Mutational analysis of a nanobody against a bacterial STAS domain-containing protein

The target is a STAS domain-containing protein from Bacteria, possibly a single domain of it: MGYPYVLRAGGPLQVSTVHPAQRVIRAPAVLGLPTREEFRHAANELMDEMAEGNGQLVVDLSETREVDSSGLNVLVMIHRHASDRRQAVVLRGVGPQLEYLLVLTKLDDLFAFEPGVPTPPRG

The starting nanobody, numbered sequentially along its chain, is: QVQLQESGGGLVQPGGSLRLSCAASGDVSSIFLMGWYRQSPGKQRELVATILSDGDTVHVYSVKGRFTISRENAKNAWYLQMNSLKPEDTGVYYCHAVSDSFSGSWGQGTQVTVSS

The predicted pose of the binder on its target:
Amino acid sequence: MGYPYVLRAGGPLQVSTVHPAQRVIRAPAVLGLPTREEFRHAANELMDEMAEGNGQLVVDLSETREVDSSGLNVLVMIHRHASDRRQAVVLRGVGPQLEYLLVLTKLDDLFAFEPGVPTPPRG
Amino acid sequence: QVQLQESGGGLVQPGGSLRLSCAASGDVSSIFLMGWYRQSPGKQRELVATILSDGDTVHVYSVKGRFTISRENAKNAWYLQMNSLKPEDTGVYYCHAVSDSFSGSWGQGTQVTVSS
């Protein structure tokens, strides 16, 4: 969950332009048959909150450790929904197994990618 | 294992239509995803359209509105209807099936040539 935050030189507040809509959804640790319908529904609702022709859904897979064929299907369905609304989907923190599957199927062409956000170590 | 055979390619004028077919045999019940891909001269093989086991489809932007992927369950066959063909659609078209065990099978390819 992110929201715009604007800083000004010499203080924490100033008026500035706000970026277009972005929504972040965190995928479960296991993305597959038991979890896919709840996840797909939540992703679709976030996309529906943003205007057509604008907006970006970030699917955060940083804590996802297992994706099966059903999980891959849900990512494709999320892409289709975003495409119908002329919105973008970014996959964040894709692990090695999912990356292999996306390249194998050439479905990596459907998405943009970004690295995961590191979790600070517990000291 | 799954074996795939494409057919329906050929030479067609710009603006014309073709329908590609992909017949699957073997362990077809394991297929969760089927796609059509193409390889233009000098380029890497690229996705054209995909259909999931639940019937949902995805088409890449360059073919959306012109190409339609479909499935005929009774025949274990998948199709790519290609309308309003352009010279840039020229290439070898492949079907690709991905199984639940995450193994992929490619067909042999069928040539599509769009030329005056």
């Amino acid at each position: 969950m992110g929201y715009p935050y604007v800083l000004r030189a010499g203080g924490p507040l100033q008026v500035s332009t706000v970026h277009p809509a972005q929504r972040v959804i965190r995928a479960p640790a296991v993305l597959g048959l038991p979890t896919r319908e709840e996840f797909r529904h939540a992703a679709n609702e976030l996309m529906d909150e943003m205007a057509e022709g604008n907006g970006q859904l970030v699917v955060d897979l940083s804590e996802t450790r297992e994706v099966d064929s059903s999980g891959l299907n849900v990512l494709v369905m999320i892409h289709r929904h975003a495409s119908d609304r002329r919105q973008a989907v970014v996959l964040r923190g894709v692990g090695p197994q999912l990356e292999y599957l996306l390249v194998l199927t050439k479905l990596d062409d459907l998405f943009a990618f970004e690295p995961g956000v590191p979790t600070p170590p517990r000291g | 294992q799954v074996q795939l055979q494409e057919s329906g390619g050929g030479l067609v004028q710009p603006g014309g239509s073709l329908r590609l077919s992909c017949a699957a045999s073997g362990d077809v019940s394991s297929i969760f995803l089927m796609g059509w891909y193409r390889q233009s001269p000098g380029k890497q093989r690229e996705l054209v359209a995909t259909i999931l086991s639940d019937g949902d489809t995805v088409h890449v932007y360059s073919v959306k509105g012109r190409f339609t992927i479909s499935r005929e369950n009774a025949k274990n066959a998948w199709y790519l209807q290609m309308n309003s063909l352009k010279p840039e659609d020229t290439g070898v078209y492949y079907c690709h099936a991905v199984s639940d065990s995450f193994s992929g099978s490619w067909g042999q390819g069928t040539q599509v040539t769009v030329s005056s």

All structures and binding effects described here are computational predictions, with no experimental measurement behind them.

1. The variant L33→Q + F102→W, which alters CDR1 and CDR3 of the binder, is predicted to bind worse than the parent sequence, here the starting nanobody. One mutation makes a hydrophobic side chain polar and the other enlarges an aromatic ring. Neither sequence adopts a reliable pose, so contacts cannot explain the difference.

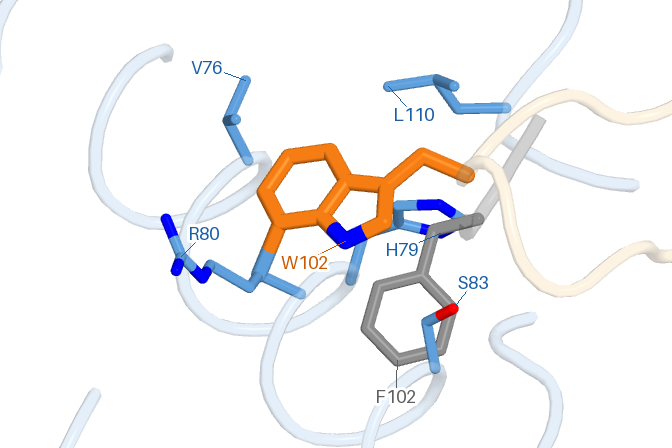
F102→W near target V76, H79 and R80, with the parent laid onto the variant's pose, the old side chain in gray, the new in orange and target residues in blue. In every panel, a dashed line is a polar contact in that particular model; the text counts only contacts that most of the models share.

2. L33→H + T50→R, in CDR1 and CDR2, underperforms in silico. Both new side chains are larger and more polar than those they replace, and arginine adds a positive charge. The placement on the target remains uncertain, and the effects of the two cannot be separated.

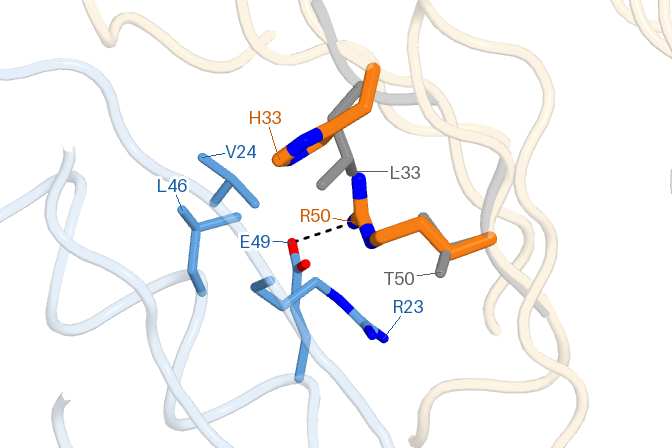
L33→H and T50→R with target R23, V24, L46 and E49, the parent laid onto the variant's pose.

3. With F32→L in CDR1, the nanobody is less likely to bind, by the model. The position stays hydrophobic but loses its ring. This hints that the ring is useful, although there is no dependable pose to show how.

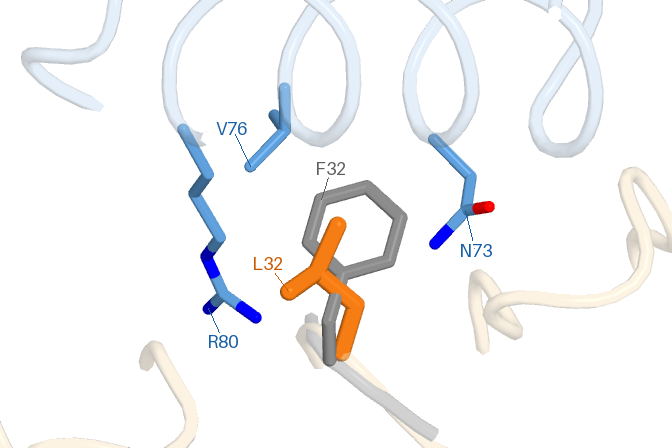
F32→L with target N73, V76 and R80, the parent laid onto the variant's pose.

4. F102→S in CDR3 is predicted to impair binding. Serine offers a small hydroxyl group in place of a broad nonpolar surface. Losing that surface may be the cost, but no contacts can be assigned to either residue.

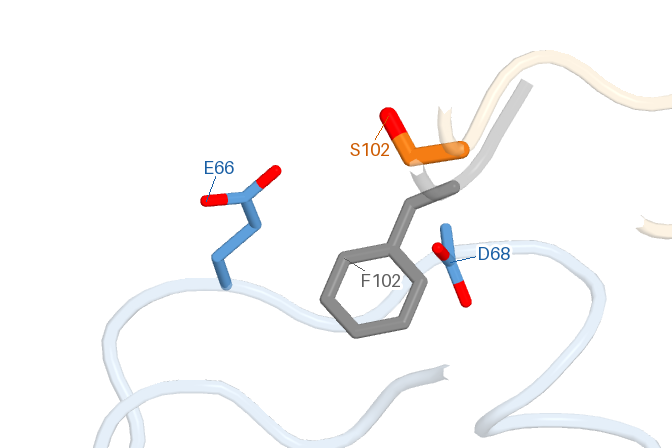
F102→S with target E66 and D68, the parent laid onto the variant's pose.

5. The variant F32→Y + F102→V underperforms in silico. It adds a hydroxyl to the CDR1 ring and replaces the CDR3 ring with a short branched side chain. Again the model settles on no pose, leaving the cause unknown, and the starting nanobody remains the parent sequence.

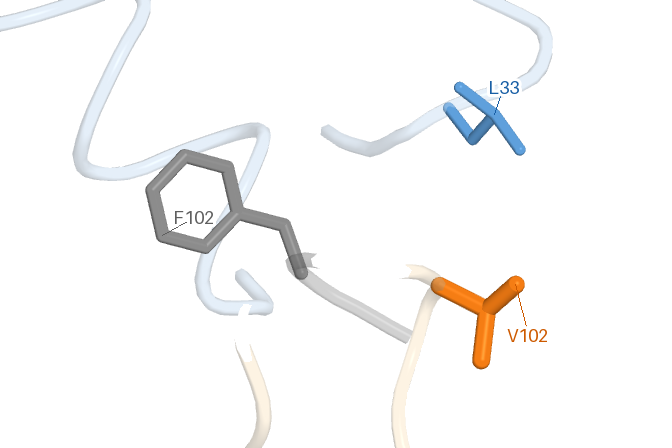
F102→V beside the target's L33, the parent laid onto the variant's pose.

6. L52→A + T57→S, both in CDR2, is predicted to bind far better. A well-defined pose emerges, with binder A52 resting against target S69 and binder S57 grazing target N73 and M77. Both mutations trim a branched side chain, which may let the loop approach the helix bearing these residues, though neither can be credited alone. This variant becomes the parent sequence.

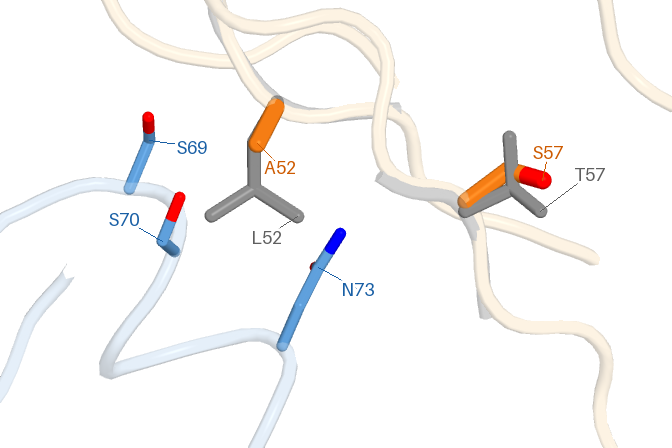
L52→A and T57→S with target S69, S70 and N73, the parent laid onto the variant's pose.

7. With F32→P + V98→Y, in CDR1 and CDR3, the modelled interface deteriorates sharply. In the parent, binder F32 lies against target D68, S69, L72 and L101 and forms a backbone hydrogen bond to S69, while binder V98 touches target L104. The variant has no reliable pose. Proline removes the ring and constrains the backbone, and tyrosine may be too bulky beside L104; either could be responsible.

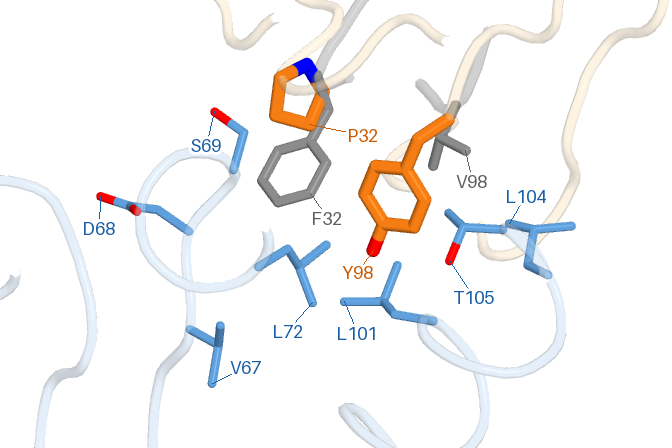
F32→P and V98→Y with target D68, S69, L72, L101 and L104, the variant laid onto the parent's pose.

8. The CDR2 variant S53→Y + S57→L is far less likely to bind, by the model. Binder S53 hydrogen-bonds to target S69 through both backbone and side chain, whereas S57 only brushes target N73 and M77. With both serines enlarged, the pose becomes uncertain. Tyrosine plausibly cannot reproduce the close polar fit at S69, but the leucine may also contribute.

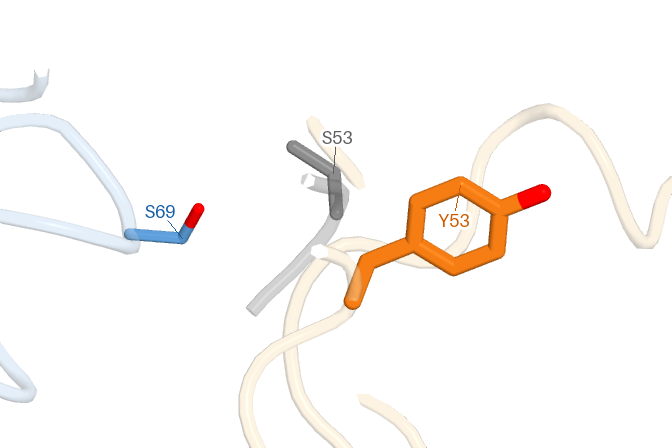
S53→Y beside target S69.

9. A52→F in CDR2 is predicted to improve binding. Where alanine touched target S69, the ring lies across target L72, N73 and V76, probably covering a largely nonpolar patch beyond the reach of a methyl group. The pose shifts: binder L33 meets target T105, framework L47 meets target K106, and binder D54 gains a hydrogen bond to target N73. In exchange, binder F32 loses its contact with D68 and its backbone bond to S69, and binder T50 its bond to N73. F52 is carried forward.

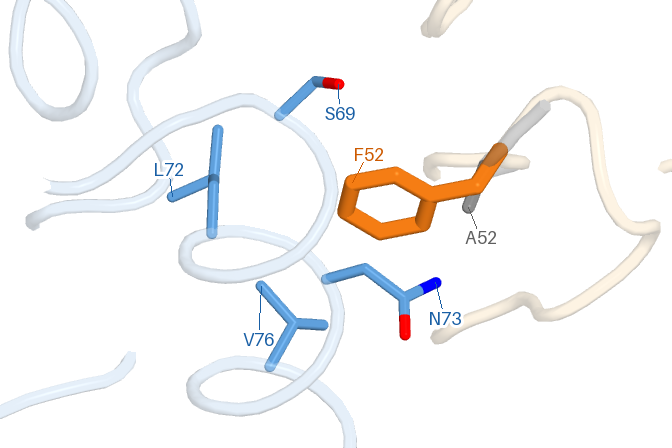
A52→F with target S69, L72, N73 and V76, the parent laid onto the variant's pose.

10. F52→L + D54→N, both in CDR2, is predicted to bind far worse. The variant removes the ring covering target L72, N73 and V76, along with the charge of binder D54, which forms a salt bridge with target R36 besides its bond to N73. No dependable pose remains. The starting nanobody also had L52 and lacked a pose, which casts suspicion on leucine without isolating it.

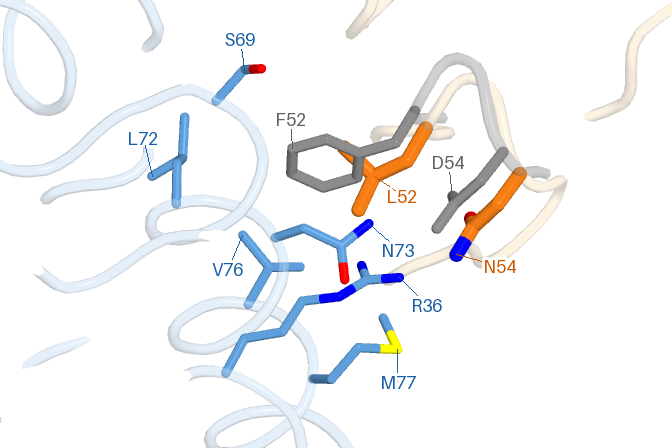
F52→L and D54→N with target R36, L72, N73 and V76.

11. F52→G underperforms in silico by a wide margin. Glycine makes only glancing contact with target S69 and N73, and the pose moves. Binder F32 regains target D68, binder L33 moves from target T105 to S69, framework R45 replaces L47 against target K106, and binder D54 loses its bond to N73. The ring thus appears both to cover the helix and to set the binder's orientation.

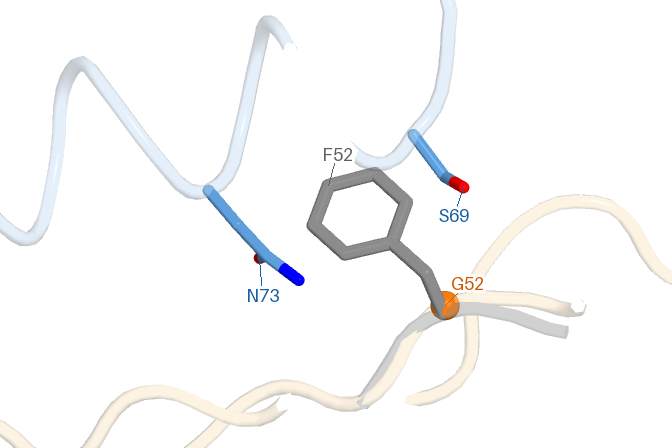
F52→G with target S69 and N73, the parent laid onto the variant's pose.

12. S57→E in CDR2 is predicted to impair binding. In the parent's present pose, binder residue 57 hydrogen-bonds to target R80 through its backbone, and glutamate keeps that bond. The new negative charge forms no salt bridge with the arginine, and the contacts do not account for the decline.

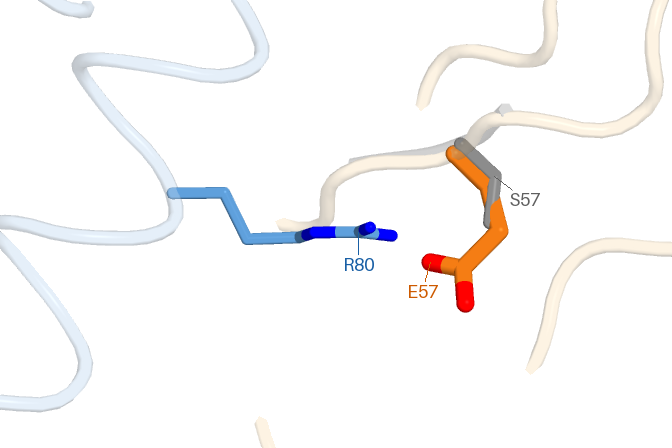
S57→E beside target R80.

13. S57→W leaves predicted binding about the same. The backbone bond to target R80 persists, and the indole now also lies against that residue. Elsewhere, framework L47 gains contact with target L107 while binder F102 loses target Q97. Position 57 apparently has room for a large side chain but gains nothing overall from this one, so serine stays.

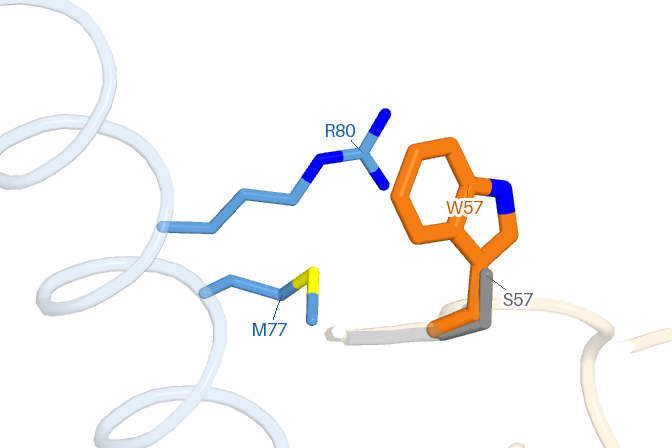
S57→W with target M77 and R80.

14. The variant D54→S + D100→Q, in CDR2 and CDR3, outperforms the parent sequence in silico. Binder S54 keeps the hydrogen bond to target N73 but gives up the salt bridge with R36. Binder Q100 hydrogen-bonds to target S69, which the shorter aspartate only skimmed. Neutral polar groups may suit these uncharged partners, although the gain cannot be assigned to either mutation. Both enter the parent sequence.

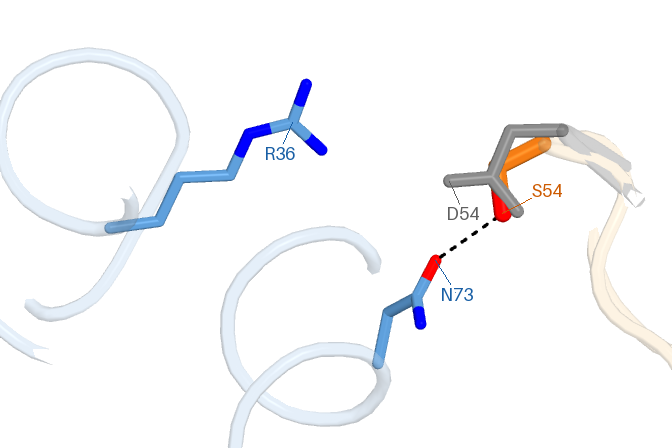
D54→S with target R36 and N73.

15. With V98→R in CDR3, the nanobody is far less likely to bind, by the model. Valine makes a compact hydrophobic contact with target L104, and with arginine the pose is no longer reliable. A long, charged side chain probably fits poorly against this leucine. The earlier variant containing Y98 is consistent with limited room here.

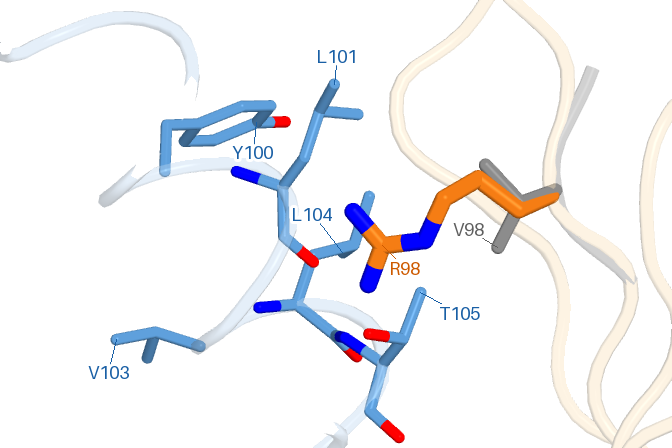
V98→R with target Y100, L101, L104 and T105, the variant laid onto the parent's pose.

16. F52→W is predicted to bind much worse. Tryptophan retains the contacts with target L72, N73 and V76 and also reaches L107. However, binder F32 loses target L72, binder T50 loses L107, and binder S54 loses its hydrogen bond to N73. The larger ring seems to gain its extra contact by displacing its neighbors.

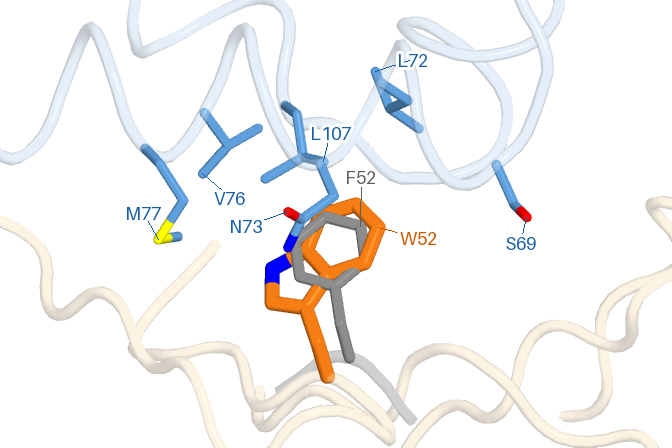
F52→W with target L72, N73, V76 and L107.

17. With F32→I + S57→A, in CDR1 and CDR2, the modelled interface deteriorates. Isoleucine still touches target S69 but, unlike phenylalanine, misses L72, while alanine preserves the backbone bond to target R80. Binder T50 also loses contact with target L107, and binder Q100 its bond to S69. The missing ring is a plausible cause, in line with F32→L, but the alanine is not tested separately.

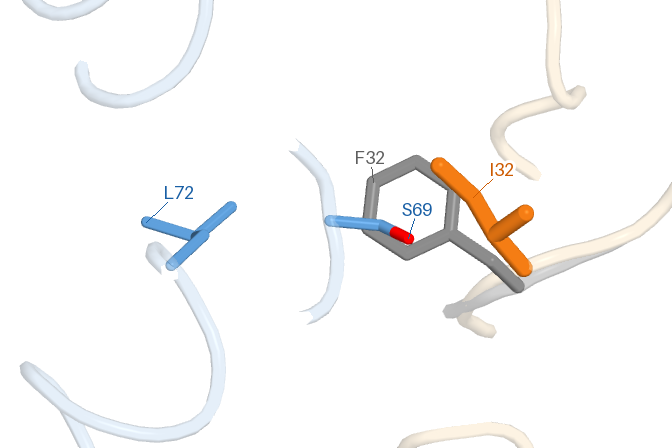
F32→I with target S69 and L72.

18. L33→D + D56→E, in CDR1 and CDR2, is predicted to impair binding severely. In the parent, binder L33 sits against target T105, and binder D56 hydrogen-bonds to target N73 while touching M77. The variant cannot be placed with confidence. A charge at 33 may be costly to bury, and the longer glutamate may overshoot N73; their contributions remain unresolved.

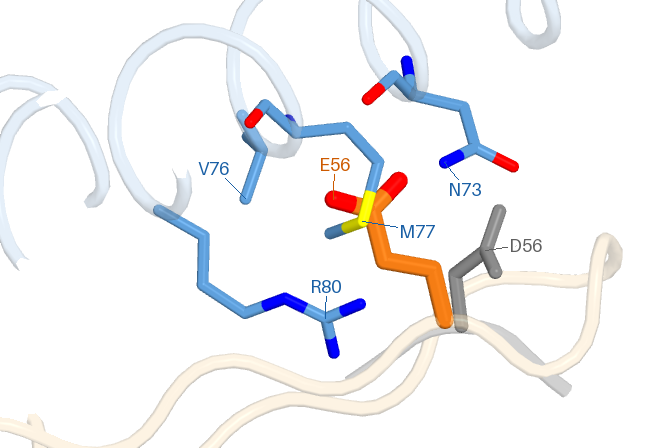
D56→E with target N73, V76, M77 and R80, the variant laid onto the parent's pose.

19. L33→V + F52→I greatly underperforms in silico. The parent's contacts from binder L33 to target T105, and from F52 to target L72, N73 and V76, give way to an uncertain pose. Both replacements are hydrophobic but smaller and branched close to the backbone, which suggests that shape matters at one or both sites.

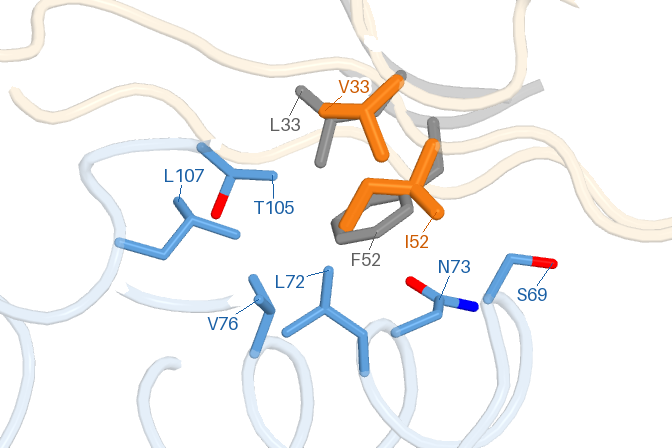
L33→V and F52→I with target L72, N73, V76 and T105.

The best design overall is variant 14, which differs from the starting nanobody by L52→F + D54→S + T57→S + D100→Q. It is predicted to bind far better than the start, with a confidently modelled interface.

Its sequence is: QVQLQESGGGLVQPGGSLRLSCAASGDVSSIFLMGWYRQSPGKQRELVATIFSSGDSVHVYSVKGRFTISRENAKNAWYLQMNSLKPEDTGVYYCHAVSQSFSGSWGQGTQVTVSS

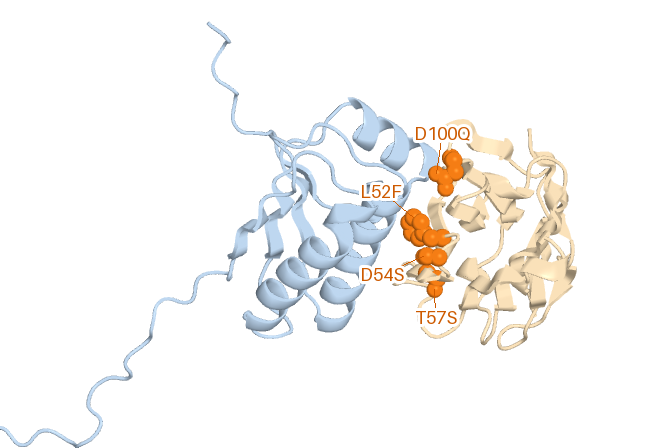
The final complex, with the target in pale blue, the binder in pale orange and side chains that differ from the start as orange spheres.

The predictions favor a binder that covers two largely helical stretches of the target, S69 to D84 and Q97 to L107, with closely fitted hydrophobic side chains. The clearest preference is for phenylalanine at binder position 52, across target L72, N73 and V76, where alanine, glycine and tryptophan each fare worse. Phenylalanine is also favored at 32, against target S69 and L72, and at 102, which lies against target D68, Q97 and L101 and forms a backbone hydrogen bond to Y100. Binder V98 and H96 cover target L104, and L33 meets T105. Binder Y37, L47 and T50, the first two from the framework, cover target T105 to L107, with Y37 hydrogen-bonding to the backbone of T105.

Around this core, the model favors polar side chains that reach their partners: binder S54 and D56 for target N73, and Q100 for target S69. Binder V58 rests on target V76 and R80, and framework K64 pairs with target D84, though neither was varied. Position 57 bonds to target R80 through its backbone and accepts serine or tryptophan, while the salt bridge to target R36 appears dispensable.

The predictions argue against arginine at 98, glutamate at 57, and exchanging the phenylalanine at 52 for either a tiny residue or a larger ring. Less certainly, because the evidence comes from paired mutations or uncertain poses, they also disfavor branched aliphatic residues at 52, replacing L33, F32 or F102, and enlarging S53 or D56.